Designing a minibinder against a Pedobacter zinc ribbon protein

A phenylalanine lay at the heart of the site, on a helix where oily side chains mingled with arginines and lysines. It belonged to our target, a C4-type zinc ribbon domain-containing protein from Pedobacter sp., and facing it was a 74-residue minibinder of three helices. Every structure and outcome here was predicted by computer and judged at the interface, and none was measured.

The target sequence was: MLKEKTSDLEHKKQELDDIVSETKAQEEKIREKAKKTEATIEPRLLTAFKRIRKNARNGLGVVPIQRGACGGCFNKIPPQKQMDIKLGKKIIVCEYCGRIMIDPEMAGA

The starting binder, our first running best, was: QSEKEKAKREARERLKEIIEEFNKPPEGDDPNVYELLTRIAKNSEEAKIALKKFLKLEKYIEKFLKIFAKIINL

Co-folded model of the target and the binder:
């Protein structure tokens, strides 16, 4: 009885160690991919994006518009800006929260 | 039991460090963020590419959350 519970605990400890080790490996792979993605972005543009994310309460700098409103702060967006966001010819930021607004199709694609 | 709690605590701390690192702007200050975004994205193709890359970066945050959740929710 006691020996079985001790062996069971050692098994669970090994499983925990495996999960922790696997997590560290996955973290490093994801960090490397993120750095590669950052390297493909013009430095001034990356700086602007990170500034926007730093100022966003939930750490998300890019949000879709929803029902004519910003997906981050939910303030209504003028129809002309909604069209500009749908066309995607330039980067549009929310006047209220500063997040970058995108077309829902781009967020889902 | 105490090893499980230690692992959870370390995972939460590591996740916090990663998120702070990802949200940390490069050195320097640029008060004209909106003007920079509109000027640097010169055409619709460059704007779309930049936006997709920004989305990809934010999805990495979600992946970190998912990975560390395996430890935090033990």
């Amino acid at each position: 009885m006691l020996k079985e519970k001790t062996s069971d605990l050692e098994h669970k400890k090994q499983e925990l160690d495996d999960i922790v080790s696997e997590t560290k490996a996955q973290e490093e792979k994801i960090r490397e991919k993120a750095k590669k993605t950052e390297a493909t972005i013009e430095p001034r543009l990356l700086t602007a994006f990170k500034r926007i994310r730093k100022n966003a309460r939930n750490g998300l700098g890019v949000v879709p518009i929803q029902r004519g409103a910003c997906g981050g702060c939910f303030n209504k967006i003028p129809p002309q800006k909604q069209m500009d966001i749908k066309l995607g010819k330039k980067i549009i930021v929310c006047e209220y929260c500063g997040r970058i607004m995108i077309d829902p199709e781009m967020a889902g694609a | 039991q105490s090893e499980k709690e230690k692992a959870k605590r370390e995972a939460r701390e590591r996740l916090k460090e990663i998120i702070e690192e990802f949200n940390k702007p490069p050195e320097g200050d640029d008060p004209n963020v909106y003007e920079l975004l509109t000027r640097i994205a010169k055409n619709s193709e460059e704007a779309k590419i930049a936006l997709k890359k920004f989305l990809k970066l934010e999805k990495y945050i979600e992946k970190f959350l998912k990975i560390f959740a395996k430890i935090i929710n033990l």

We begin with leucine in place of Glu3, early in the binder's first helix, where the binding outlook was likely neutral. Both side chains only grazed the target's Lys13 and Leu16, so the oilier one apparently found little to bury. The change was set aside.

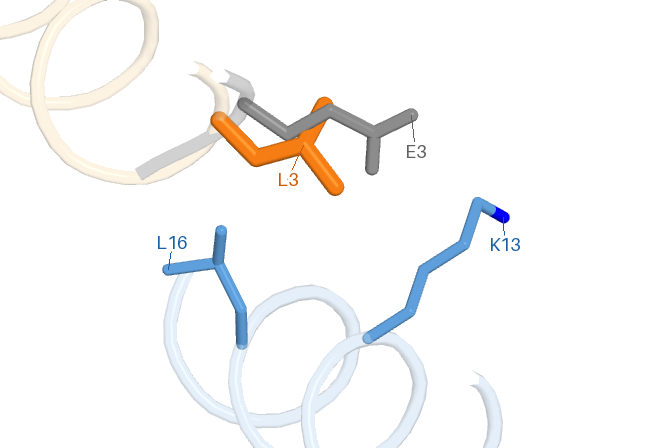
Leucine (orange) in place of Glu3 (gray), with the target's Lys13 and Leu16 (blue). Here and below, any dashes link polar atoms that lie close in one sampled model; some don't hold up in repeat predictions, and the text doesn't count them.

With alanine in place of Tyr34, in the second helix, predicted binding persisted about unchanged. The ring had rested on the target's Val93 and Gly98, while alanine made no lasting contact, suggesting that this packing was dispensable. The running best kept its tyrosine.

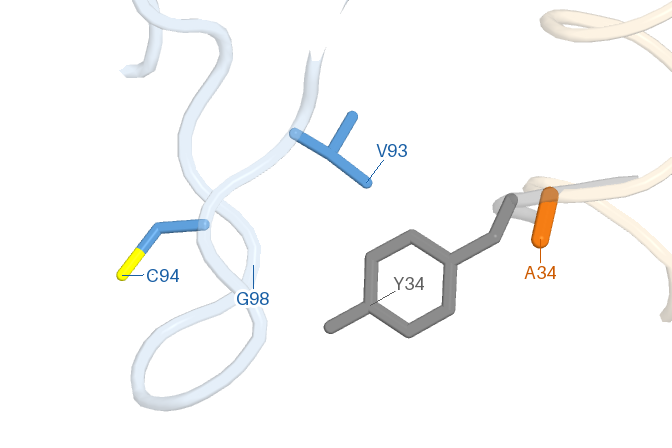
Alanine in place of Tyr34, with the target's Val93, Cys94 and Gly98.

After asparagine went in place of Leu57, in the third helix, the candidate showed a large loss in predicted affinity and was dropped. Leucine had nestled among the target's Thr37, Glu38, Ile41 and Phe49, the phenylalanine we met earlier. The variant could not be placed reliably, but a polar amide would probably shed water there without finding good partners.

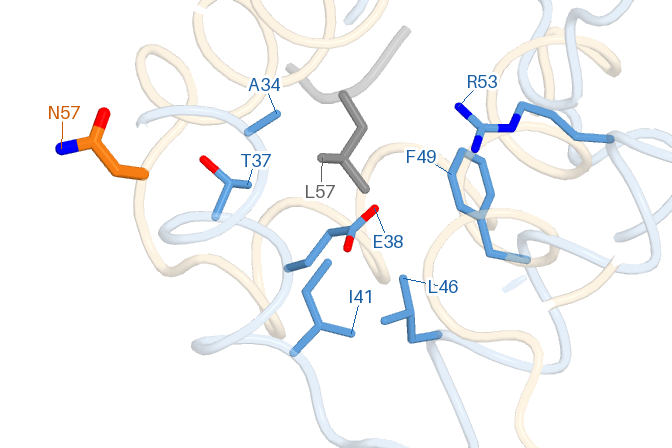
Asparagine in place of Leu57, overlaid on the earlier pose, with target residues including Thr37, Glu38, Ile41 and Phe49.

When lysine was introduced in place of Pro26, in the loop after the first helix, modelled binding held steady. Proline had leaned on the target's Thr47, which lysine merely brushed, so that contact seemed to matter little. Proline stayed.

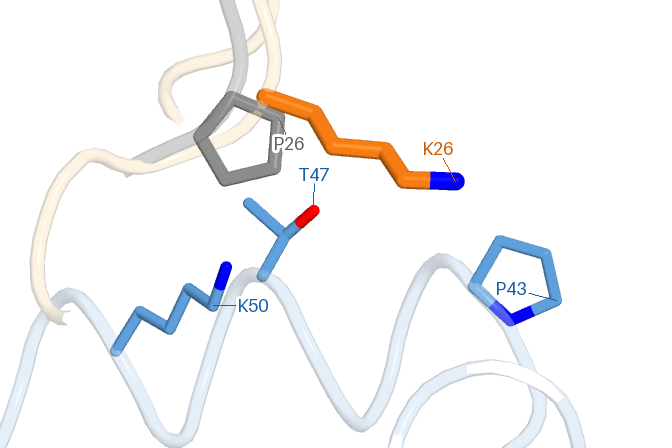
Lysine in place of Pro26, with the target's Pro43, Thr47 and Lys50.

Glutamine in place of Glu21, in the first helix, made an essentially unchanged partner in the prediction and was not adopted. The neutral amide gave up a salt bridge to the target's Arg31 and only skimmed its Lys50. This design could apparently spare that bridge.

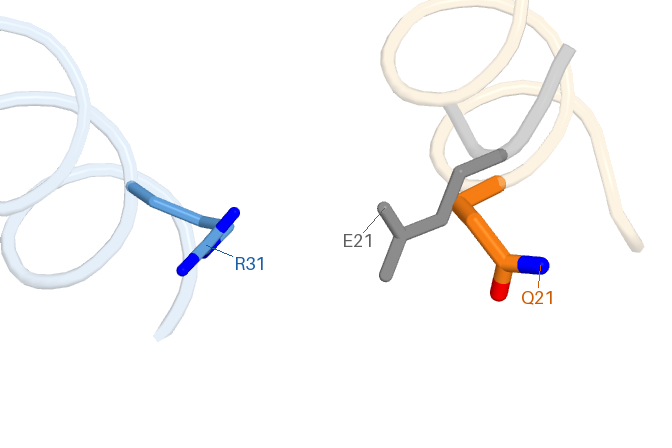
Glutamine in place of Glu21, with the target's Arg31.

Proline in place of Ala47, early in the third helix, yielded a binder expected to grip about as firmly. Alanine had touched the target's Lys90; proline reached Lys89 as well, but the binder's Ser44 let go of that lysine. The exchange may have evened out, and alanine remained.

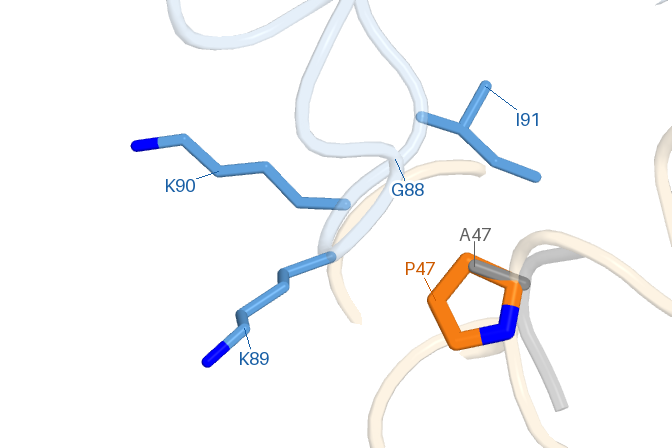
Proline in place of Ala47, with the target's Gly88, Lys89, Lys90 and Ile91.

For threonine in place of Asp29, in the first loop, the computed outlook was neutral. Neither residue did more than brush the target's Arg51, so removing the charge probably cost little. The running best stood.

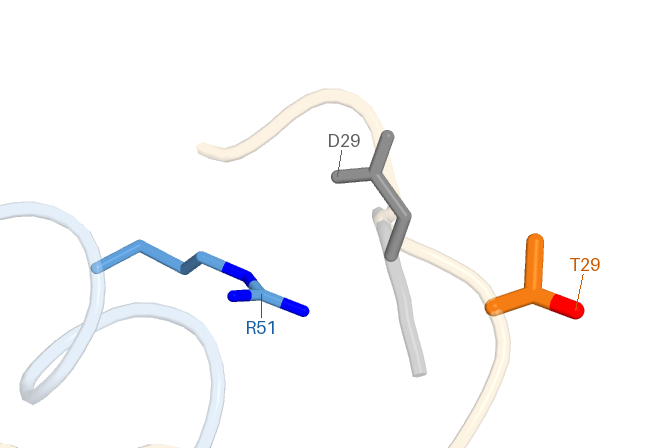
Threonine in place of Asp29, with the target's Arg51.

With isoleucine in place of Glu3, the hold on the target was predicted to stay level. Isoleucine settled against the target's Lys13, which glutamate had hardly reached, while the binder's Leu37 and Glu58 lost some contacts. Neither oily replacement had helped here, so glutamate stayed.

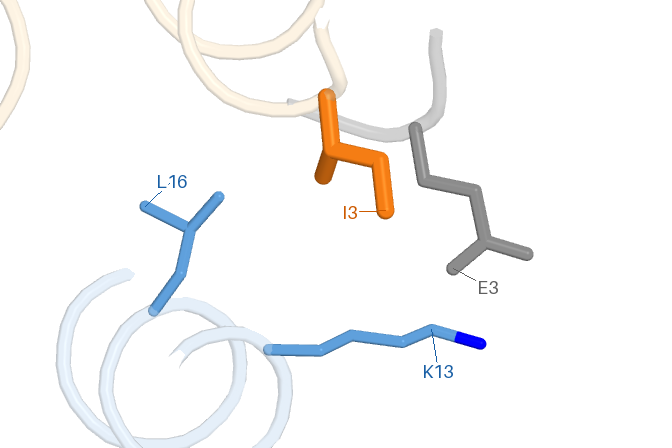
Isoleucine in place of Glu3, with the target's Lys13 and Leu16.

After tyrosine went in place of Phe68, late in the third helix, the candidate showed a gain in predicted affinity. The ring still lay against the target's Thr23 and Glu27, and now also formed a hydrogen bond to Glu27. A hydroxyl suits a carboxylate, which plausibly explained the gain, though the binder's Phe22 also picked up the target's Glu38. This became the running best.

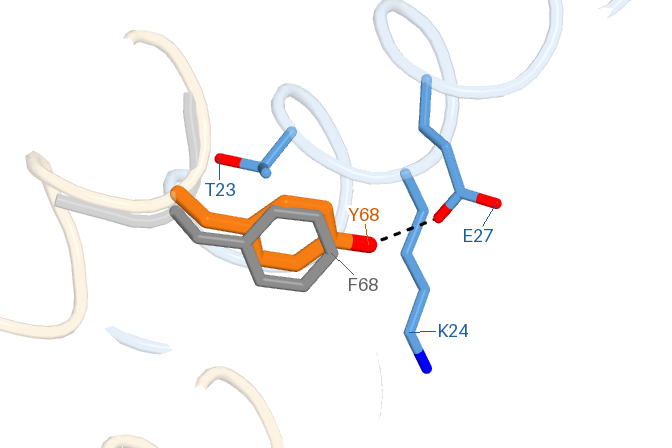
Tyrosine in place of Phe68, with the target's Thr23, Lys24 and Glu27.

When aspartate in place of Glu58 and glutamate in place of Lys63 entered the third helix together, modelled binding improved. The shorter acid at 58 left the target's Phe49, kept its hydrogen bonds to the backbone of Gly61 and Val62, and gained a salt bridge to Arg53. Position 63 lay against the target's Ile30 with either charge. The new bridge was an appealing explanation, but neither change was tested alone. Both were carried forward.

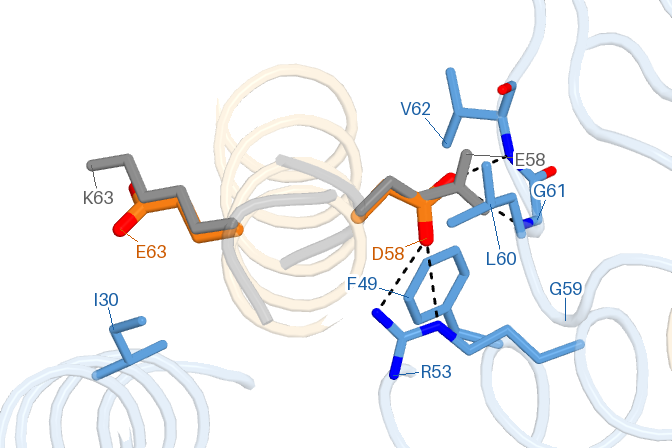
Aspartate in place of Glu58 and glutamate in place of Lys63, with target residues including Ile30, Phe49, Arg53, Gly61 and Val62.

Asparagine in place of Ile40, in the second helix, together with leucine in place of Tyr68, made a far looser partner in the prediction. Asparagine kept the target's Leu45 but lost Arg44, while leucine lost both the packing and the hydrogen bond with the target's Glu27 and scarcely reached Thr23. Either change could have done the damage, and both were discarded.

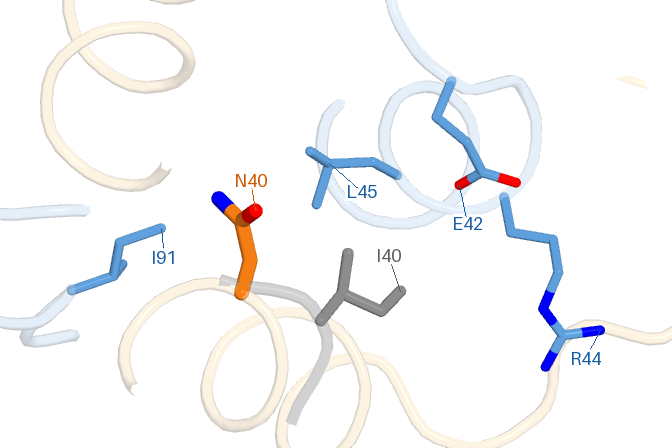
Asparagine in place of Ile40, with the target's Glu42, Arg44, Leu45 and Ile91.

Aspartate in place of Glu21 yielded a binder expected to grip less firmly, and was rejected. By now glutamate bridged to the target's Arg31 and Lys35; aspartate reached only Arg31, and the binder's neighbouring Phe22 lost much of its former packing. Since glutamine had been tolerated, length may have mattered more than charge, although that test used an earlier design.

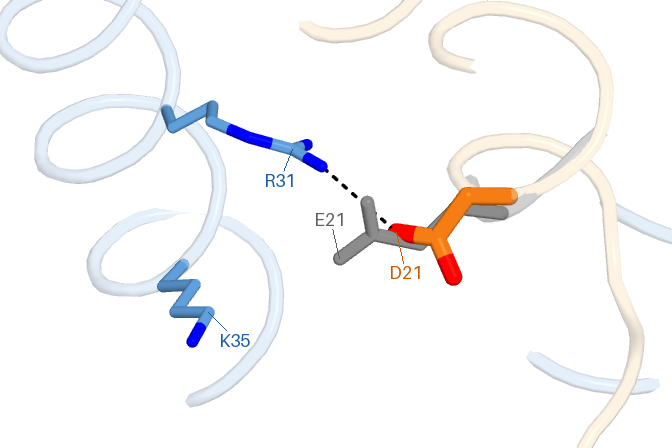
Aspartate in place of Glu21, with the target's Arg31 and Lys35.

For isoleucine in place of Leu51 and valine in place of Ile67, both in the third helix, the computed outlook was negative. Position 51 kept the target's Ile91 and Met106 and added Ile100, while the smaller valine kept the target's Thr23 and Gln26 but lost Glu27 and Ile30. Thinner packing may have contributed, but this candidate could not separate the changes. Neither was kept.

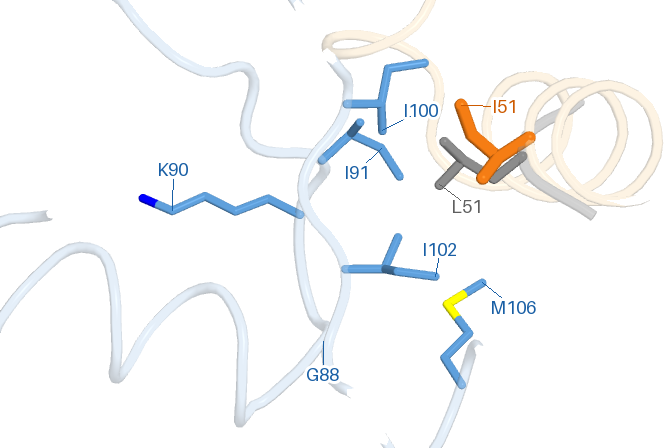
Isoleucine in place of Leu51, with target residues including Ile91, Ile100, Ile102 and Met106.

With leucine in place of Ile40, binding was predicted to weaken. The side chain stayed on the target's Leu45 but traded Arg44 for Ile91, and the binder's Tyr34, Leu37 and Ala41 each lost packing. Moving the branch perhaps unsettled the second helix despite new contacts nearby, and isoleucine stayed.

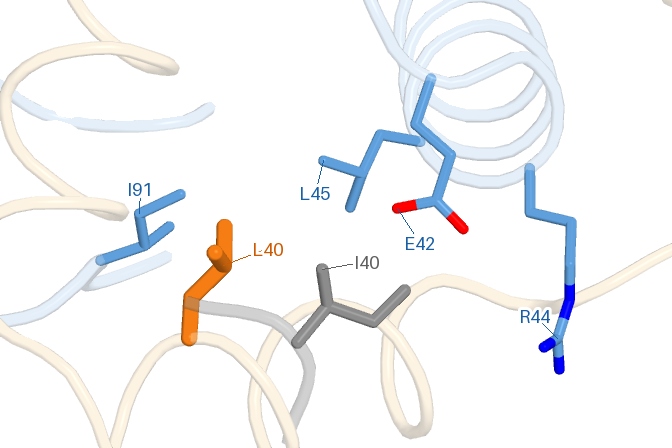
Leucine in place of Ile40, with the target's Glu42, Arg44, Leu45 and Ile91.

After glycine went in place of Asp30, in the first loop, and arginine in place of Lys70, in the third helix, the candidate showed a loss in predicted affinity. Glycine replaced packing against the target's Arg51 with a backbone hydrogen bond. Arginine kept lysine's hydrogen bond to the target's Gln26, and added another to Thr23 and a salt bridge to Glu22. Contacts lost by the binder's Asn23, Pro25 and Asp58, or a floppier loop, may have outweighed these gains. The pair was dropped.

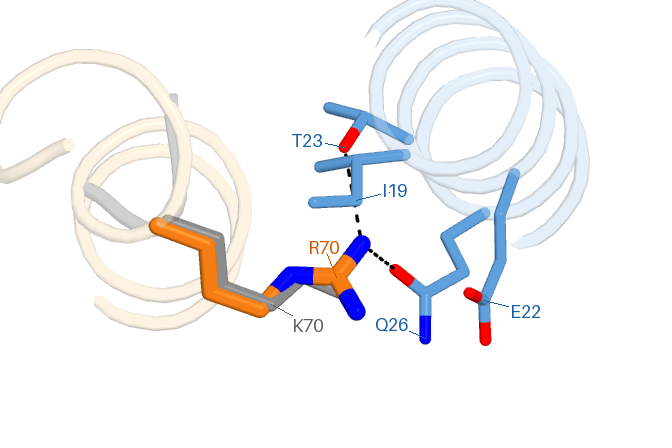
Arginine in place of Lys70, with the target's Ile19, Glu22, Thr23 and Gln26.

When isoleucine was introduced alone in place of Leu51, modelled binding declined. It kept the target's Ile91 and Met106 and added Ile102, but the binder's distant Glu21 and Phe22 lost contacts. Isoleucine branches close to the backbone and may have suited this helix less well, which would fit both candidates carrying it. Leucine remained.

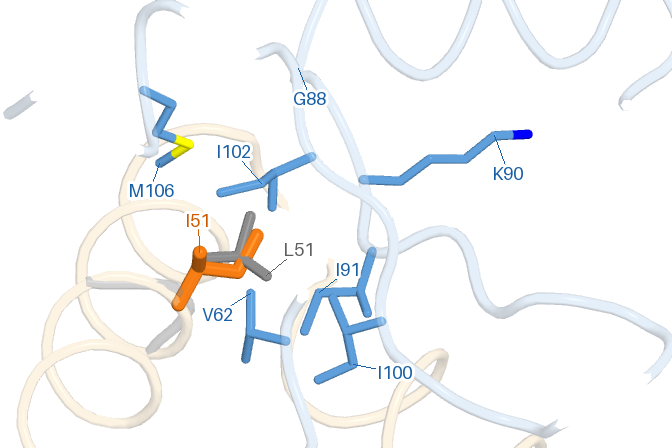
Isoleucine in place of Leu51, with target residues including Val62, Ile91, Ile102 and Met106.

Tyrosine in place of Lys48, in the third helix, made a partner predicted to be about as tight. Contact moved from the target's Gly88 to its Met106, apparently an even trade, and the change was left out.

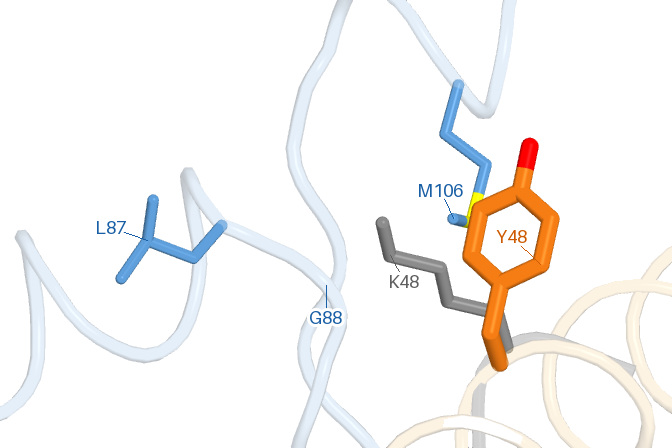
Tyrosine in place of Lys48, with the target's Leu87, Gly88 and Met106.

The best design overall thus carried aspartate in place of Glu58, glutamate in place of Lys63 and tyrosine in place of Phe68. It was predicted to bind far better than the start, with a confidently modelled interface.

Its sequence was: QSEKEKAKREARERLKEIIEEFNKPPEGDDPNVYELLTRIAKNSEEAKIALKKFLKLDKYIEEFLKIYAKIINL

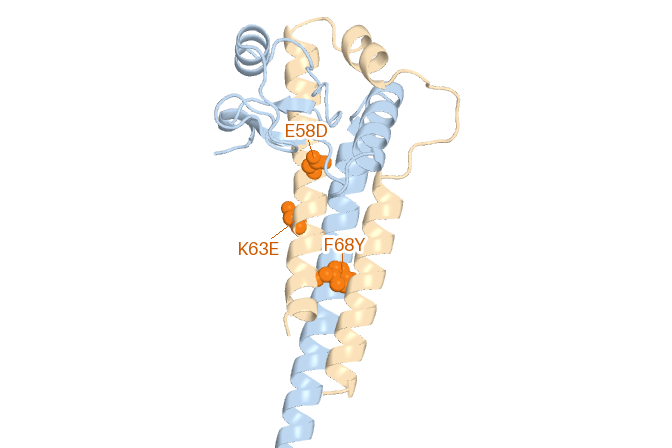
The whole final complex, with the target pale blue, the binder pale orange and side chains differing from the start as orange spheres.

So what did this target want? The predictions favored an oily face on the binder's third helix, with Leu57 against the target's Ile41 and Phe49. The binder's Phe54 shared that patch and its Phe64 lay on the target's Ile30, though neither was varied. They also favored well-placed polar groups: a tyrosine at 68 that both packed and hydrogen bonded with the target's Glu27, and, tested only as a pair, aspartate at 58 by the target's Arg53 with glutamate at 63.

Shape appeared to count too, with isoleucine preferred at binder position 40, leucine at 51 and the longer acid at 21. The changes tried at 3, 26, 29, 34, 47 and 48 made little difference. The predictions argued against putting a small polar residue at 57, treating leucine and isoleucine as interchangeable, or trusting a new contact without checking what was lost elsewhere.